# Fitting a nanobody to a DUF2218 protein

This site on the DUF2218 domain-containing protein from Photobacterium mixes aromatic and aliphatic side chains with several aspartates and a lysine. A binder must cover the oily groups without stranding the charges, which are costly to remove from water unless they find partners.

Target sequence: MAKVHISQLHHTFQRALTDMVAGEAIEARTFKKDRGIVVLKQDVDYFIFKQFGFDNKTLTFDSVGLLKQLKKAIAKEFPRSNMAWIVHFEGVTLIETLSADHSPQPSLF

Starting nanobody sequence: QLQLVESGGGLVQAGGSMRLSCAASRNLGDGRMGWHRQAPGKQRELVAKITSEGEEYADSVKGRFTISRDNTKNTVYLQMNSLKVEDTAVYYCAASDDDDFELYWGQGTQVTVSS

Backbone model:
Amino acid sequence: MAKVHISQLHHTFQRALTDMVAGEAIEARTFKKDRGIVVLKQDVDYFIFKQFGFDNKTLTFDSVGLLKQLKKAIAKEFPRSNMAWIVHFEGVTLIETLSADHSPQPSLF
Amino acid sequence: QLQLVESGGGLVQAGGSMRLSCAASRNLGDGRMGWHRQAPGKQRELVAKITSEGEEYADSVKGRFTISRDNTKNTVYLQMNSLKVEDTAVYYCAASDDDDFELYWGQGTQVTVSS
Repeated sequence: MAKVHISQLHHTFQRALTDMVAGEAIEARTFKKDRGIVVLKQDVDYFIFKQFGFDNKTLTFDSVGLLKQLKKAIAKEFPRSNMAWIVHFEGVTLIETLSADHSPQPSLF
Repeated sequence: QLQLVESGGGLVQAGGSMRLSCAASRNLGDGRMGWHRQAPGKQRELVAKITSEGEEYADSVKGRFTISRDNTKNTVYLQMNSLKVEDTAVYYCAASDDDDFELYWGQGTQVTVSS
């Protein structure tokens, strides 16, 4: 788990999308961890996006649409935040299996 | 809000050609359209996409497949030439528009390449 300045959060997602492989996910949460954004790469140019907090939704995007949606979601969920907590996941098959603890192998069951 | 209807799939002999079509229910503007496929037991993979900046292809189909679109008909096409048995899959149309950015999927059309 790492901290990232909000001003760099979009760039952090953008860089991660370039390096992700299928089954990898990245999550950003507020300091209180009550709001956040999760992105799961299903395959090339096919991502599942989850937003929770002020808005609660799960959508699918290609990389271009995802980066645009991330701008909106960051502004919505982190409006007064200075930092976000970042967690990386591997081997994720269902975005709904992710937890606050974010074990490296969350879908062992 | 956005419906995609694929057509043109079926059975074809290896070395043959087939053209897939996908009609969108409304104008997509500068939206992105593309084709993905899923073979039995495999994950869905990108085949080709067309954007305002050009066309992109998976390495496995480059030189054999051509994506094109007709914005007056809100339709994207996939021309598939020199088909191989490994091209056998369900082919899905995918599209996003300029407004909501979300990726929408068609129902899928089966392409079967026999040797």

All structures and binding changes here are computational predictions, unconfirmed by measurement. Residues are numbered sequentially along each chain, not by an antibody scheme. Each design adds mutations to the baseline, the best design so far, which is initially the starting nanobody.

## Design 1

Problem: After the mutations E56Y and F101P, does predicted binding go down?

Solution: No, it goes up, and both mutations enter the baseline. In CDR2, E56 has no steady partner, whereas Y56 rests against target V44. In CDR3, P101 keeps the phenylalanine's contacts with target F61 and G65 but leaves K68. Binder K49 gains a salt bridge to target D62, and binder L46 a backbone hydrogen bond to target D43. Added packing and a stiffer loop may both help, but their shares cannot be separated.

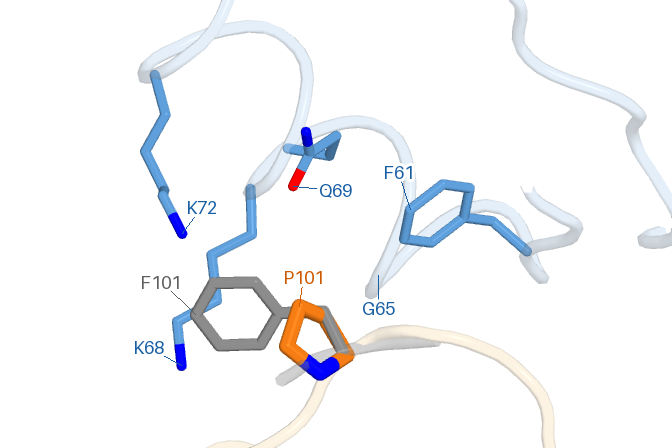
F101P, with the old side chain gray, the new one orange and target residues, including F61, G65 and K68, blue. These views use one predicted model apiece and draw its polar contacts as dashes; the text follows the consensus of the predictions, so the two can differ.

## Design 2

Problem: Is P101S with E102V an upgrade?

Solution: No, it is a large predicted downgrade. Both CDR3 positions keep their target partners, F61 and G65 for residue 101 and L59 and F61 for residue 102. However, the binder shifts and its Y56 leaves target V44. Losing proline's rigid ring may loosen the loop, though the valine could also be responsible.

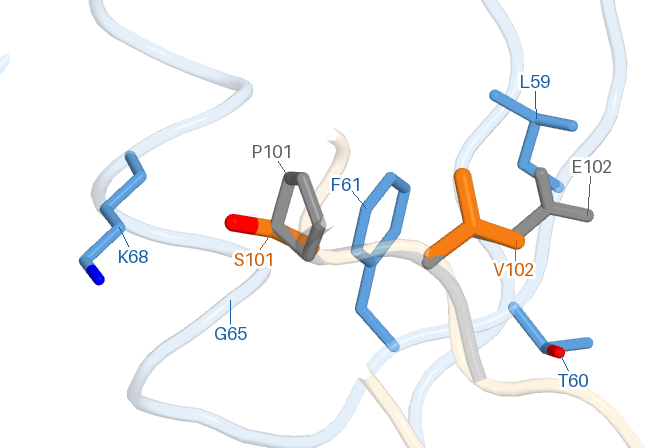
P101S and E102V beside target L59, F61 and G65.

## Design 3

Problem: Does R32M make the nanobody bind better?

Solution: No, it is predicted to bind far worse. In CDR1, R32 lies against target D62 and V64 and forms a salt bridge with D62. Methionine only grazes D62, and binder L46 and K49 also lose contacts. Since methionine is long but neutral, the missing charge is a likely cause.

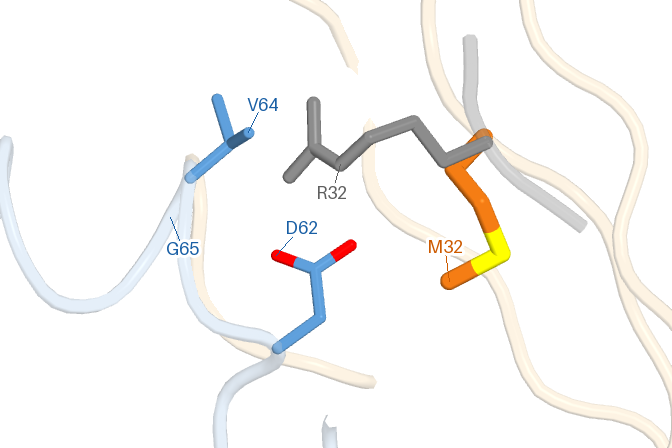
R32M near target D62 and V64.

## Design 4

Problem: Does L103F favor binding or disfavor it?

Solution: It strongly disfavors predicted binding. In CDR3, L103 nestles against target Y46, T60 and F61, with a hydrogen bond between its backbone and that of T60. Phenylalanine keeps all this and reaches target D62, but binder L46 and K49 lose their packing against target V44 and D62, respectively. The larger ring may crowd a snug space.

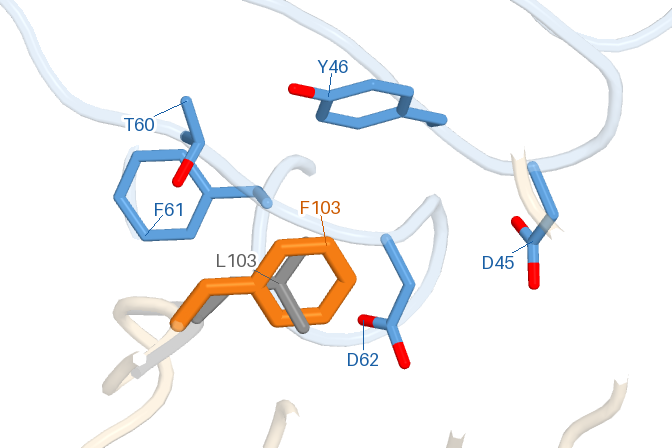
L103F among target Y46, T60, F61 and D62.

## Design 5

Problem: Predict the consequence of Y56V and S96R for target engagement.

Solution: Little change is expected, and the baseline stays. V56 gives up the tyrosine's contact with target V44. In CDR3, S96 only brushes target D62, whereas R96 forms a salt bridge with it and reaches V64, close to the target's positive K68. Binder R32 loses its packing there and gains a bridge to target D45. Gains and losses plausibly cancel.

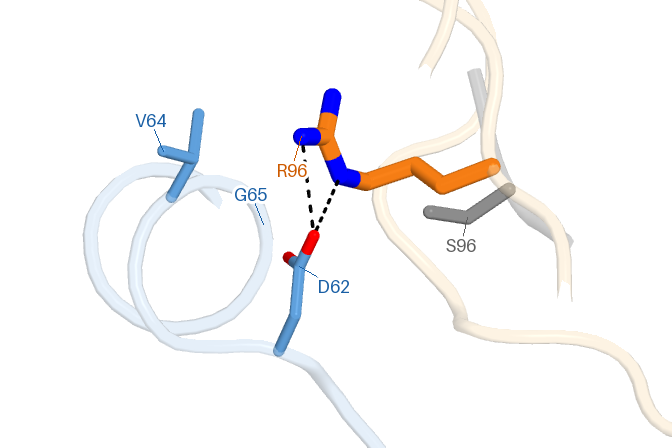
S96R near target D62 and V64.

## Design 6

Problem: In which direction do Y56N and E102D push binding?

Solution: Steeply downward, by prediction. In the baseline, Y56 covers target V44 and E102 lies along target L59 and F61. Shorter polar side chains may cover these oily groups poorly, but the variant cannot be placed reliably, so its contacts are unknown.

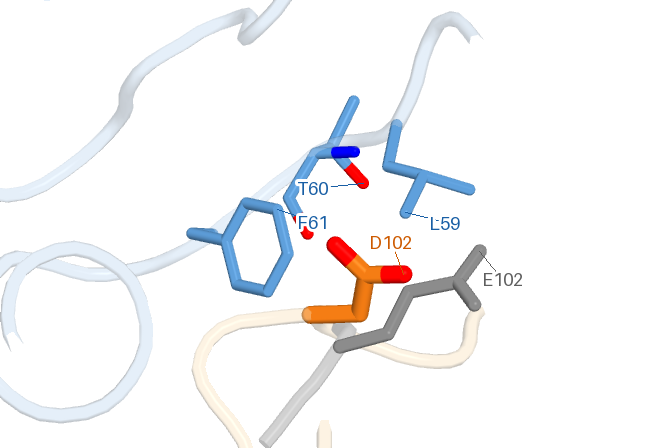
E102D, laid onto the earlier design's pose, beside target L59, T60 and F61.

## Design 7

Problem: After E102T and L103I, does predicted binding go down?

Solution: No, it stays about level, and neither mutation is kept. T102 leaves target L59 but retains F61 and adds a hydrogen bond to the backbone of target T60, which may compensate. I103 preserves the leucine's contacts, as seems reasonable for an aliphatic side chain of equal size.

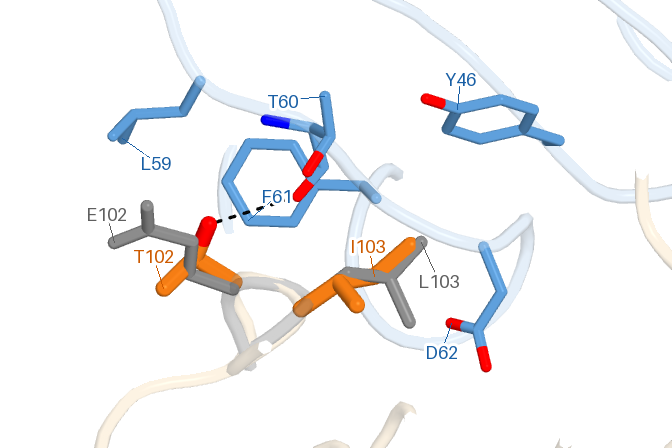
E102T and L103I beside target Y46, L59, T60 and F61.

## Design 8

Problem: Is Y56I with E102G an upgrade?

Solution: No, it is a predicted downgrade. I56 scarcely reaches target V44, which tyrosine covers. G102 trades the glutamate's packing against target L59 and F61 for faint contact with T60 and F61. Either loss of buried surface could contribute.

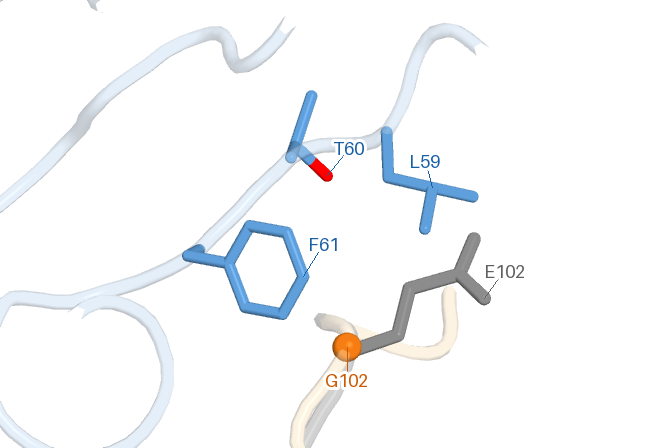
E102G beside target L59, T60 and F61.

## Design 9

Problem: Do R32G and Y56R make the nanobody bind better?

Solution: No, predicted binding is far worse. Glycine removes the side chain that pairs with target D62, and arginine replaces the ring on target V44. No trustworthy arrangement of the complex emerges, but R32M suggests that losing R32 could be enough.

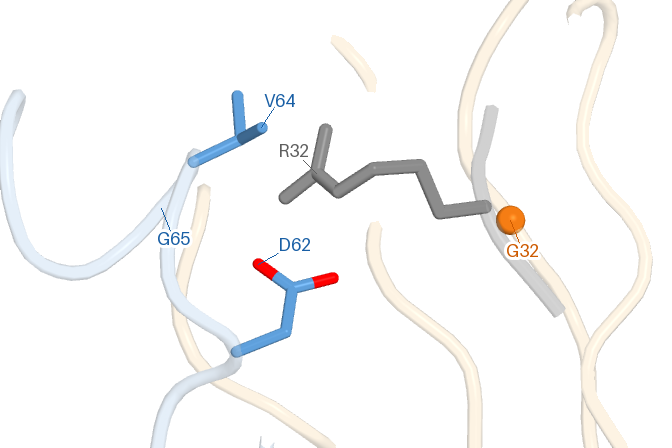
R32G near target D62 and V64.

## Design 10

Problem: Do R32P and Y56R favor binding or disfavor it?

Solution: They strongly disfavor it in the prediction. Position 56 exchanges packing against target V44 for a salt bridge with target D45. P32 hardly meets target D62, losing the arginine's bridge and its contact with target V64. A new charge pair elsewhere apparently cannot repay that loss.

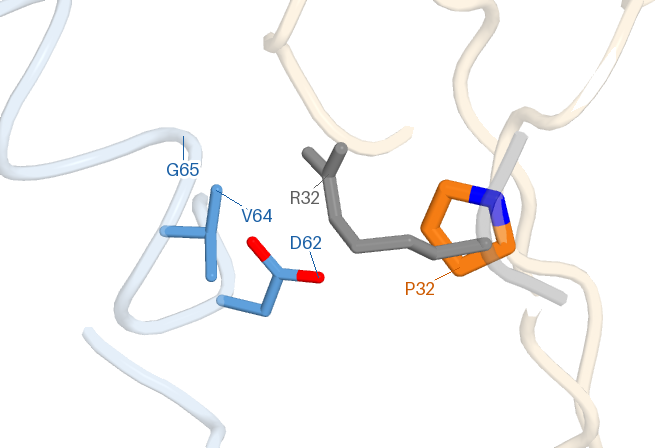
R32P near target D62 and V64.

## Design 11

Problem: Predict the consequence of G31S for target engagement.

Solution: Stronger engagement is expected, and G31S joins the baseline. Neither residue at this CDR1 position touches the target steadily, so contacts do not explain the gain. Serine is less flexible than glycine and might steady the loop carrying R32.

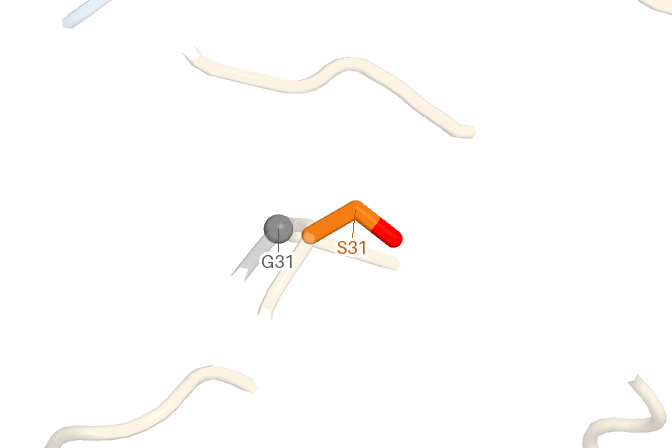
G31S, with no target residue close enough to be drawn.

## Design 12

Problem: In which direction do S96Y and D98F push binding?

Solution: Predicted binding falls sharply. In the baseline CDR3, S96 brushes target D62 and D98 forms a salt bridge with target K68. Phenylalanine cannot pair with that charge, and tyrosine may be too bulky. Both explanations are tentative because the variant's placement is uncertain.

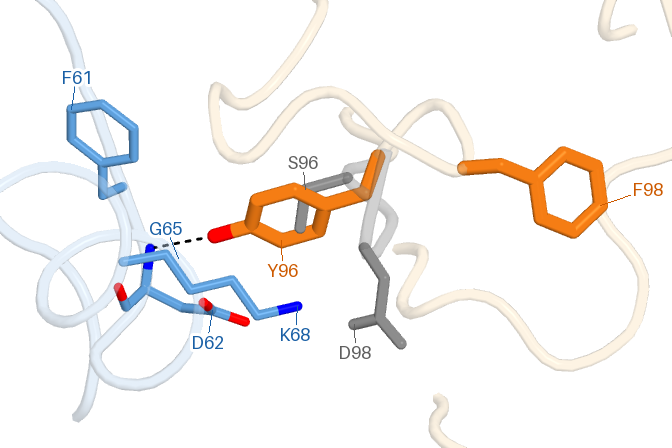
S96Y and D98F near target D62 and K68.

## Design 13

Problem: After E102G alone, does predicted binding go down?

Solution: Yes, it goes down. Packing against target L59 and F61 again dwindles to light contact with T60 and F61, and binder L46 leaves target V44. With Y56 intact, this isolates a cost for glycine, probably through lost surface or a floppier CDR3.

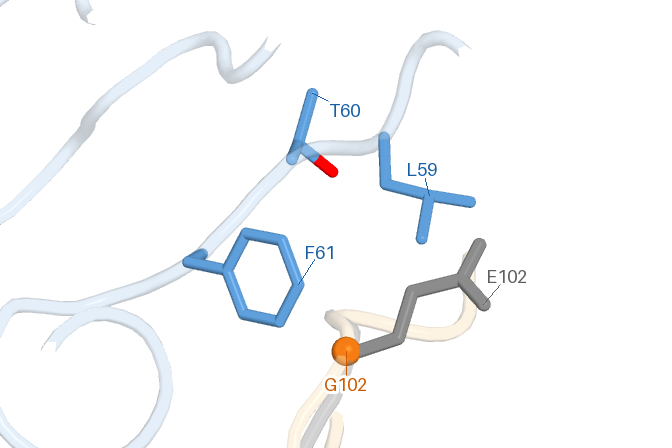
E102G near target L59, T60 and F61.

## Design 14

Problem: Is L28I with M33V an upgrade?

Solution: Yes, it is a predicted upgrade, and both mutations enter the baseline. Neither CDR1 position has a steady target contact before or after, although binder framework residue Q43 gains a hydrogen bond to the backbone of target T93. The beta-branched side chains may adjust the nanobody's internal packing, but neither can be credited alone.

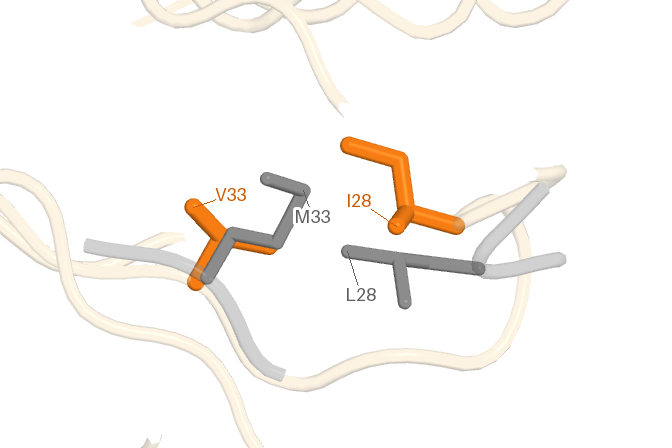
L28I and M33V, with no target residue close enough to be drawn.

## Design 15

Problem: Do R32T and E102L make the nanobody bind better?

Solution: No, computed binding is far worse. Leucine could in principle suit target L59 and F61, where E102 lies, but threonine cannot reproduce the salt bridge from R32 to target D62. That loss is the likelier cause, though there is no dependable structure to inspect.

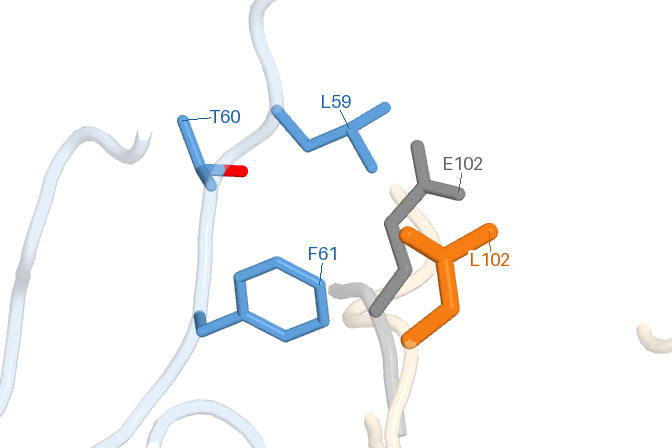
E102L beside target L59, T60 and F61.

## Design 16

Problem: Do R32L and S96R favor binding or disfavor it?

Solution: They are predicted to disfavor it strongly. L32 touches target D62 without the arginine's salt bridge. R96 replaces the serine's hydrogen bond to D62 with a bridge, but sits near target K68. Binder K49 loses its own bridge to D62, and binder L103 leaves target Y46. S96R is tolerated in design 5, with R32 present, so it seems unable to stand in for R32.

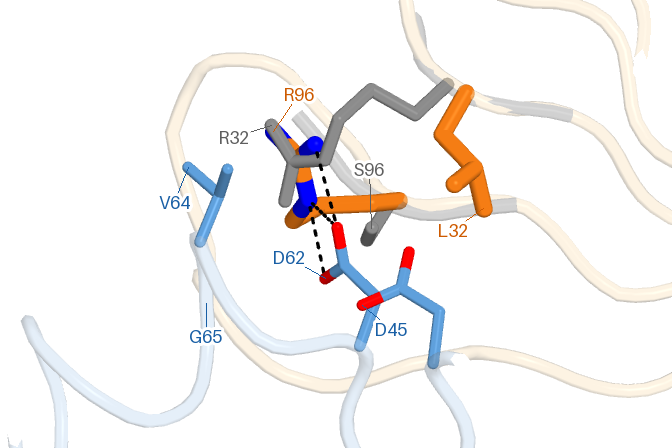
R32L and S96R near target D45, D62 and V64.

## Design 17

Problem: Predict the consequence of K49R and P101N for target engagement.

Solution: Much weaker engagement is expected. In CDR2, R49 keeps the lysine's salt bridges to target D45 and D62. N101 retains target G65 but swaps the proline's contact with F61 for K68. Binder L103 leaves target Y46, and binder Q43 loses its bond to target T93. The contacts point toward the lost proline, but K49R is not tested alone.

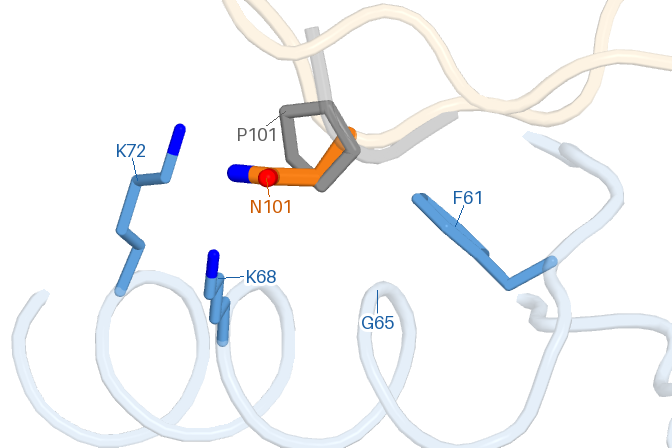
P101N near target F61, G65 and K68.

## Design 18

Problem: In which direction does R32S push binding?

Solution: Far downward, by prediction. Serine only skims target D62, giving up the arginine's salt bridge and its packing against target V64. Binder S96 loses its hydrogen bond to D62 and binder L103 leaves target Y46, while binder P101 gains target K68. Serine appears to lack both the reach and the charge needed here.

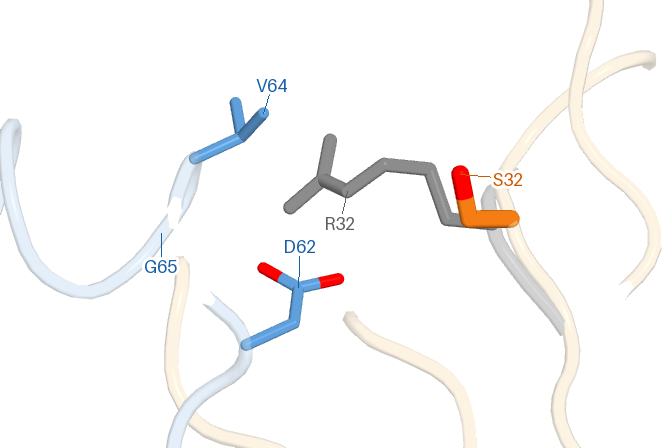
R32S near target D62 and V64.

## What this target wants

The best overall is design 14, which carries L28I, G31S, M33V, E56Y and F101P and ranks far above the start in predicted binding.

Final sequence: QLQLVESGGGLVQAGGSMRLSCAASRNIGDSRVGWHRQAPGKQRELVAKITSEGEYYADSVKGRFTISRDNTKNTVYLQMNSLKVEDTAVYYCAASDDDDPELYWGQGTQVTVSS

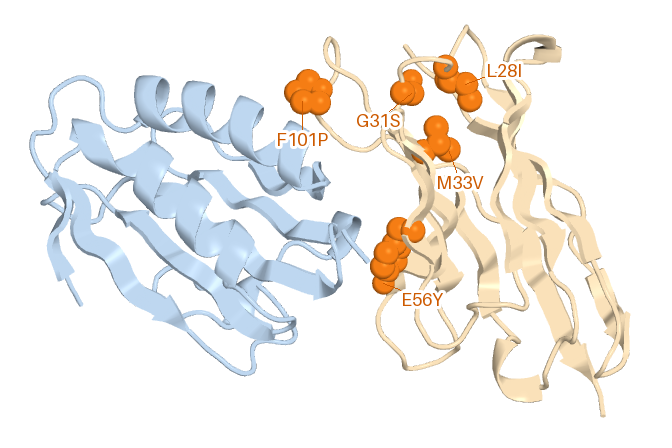
The final complex, with the target pale blue, the binder pale orange and side chains that differ from the start as orange spheres.

The predictions favor well-placed positive charge against the target's aspartates. Binder R32 pairs with target D62, and every design that replaces it fares far worse. Binder K49 bridges target D45 and D62, while the binder's small S96 adds a hydrogen bond to D62.

Around target L59, T60 and F61, they favor a compact CDR3: proline at 101, glutamate or threonine at 102, and leucine or isoleucine at 103, whose backbone bonds to that of target T60. Nearby, binder Y56 and L46 cover target V44, and framework residues H36, R44 and W105 meet target Y46. Away from direct contact, CDR1 does better with serine at 31 and with I28 and V33 together.

The predictions argue against removing the binder's R32, or placing glycine at 102 or phenylalanine at 103. Paired mutations also counsel caution with polar replacements for P101 and with aromatic rings at 96 and 98.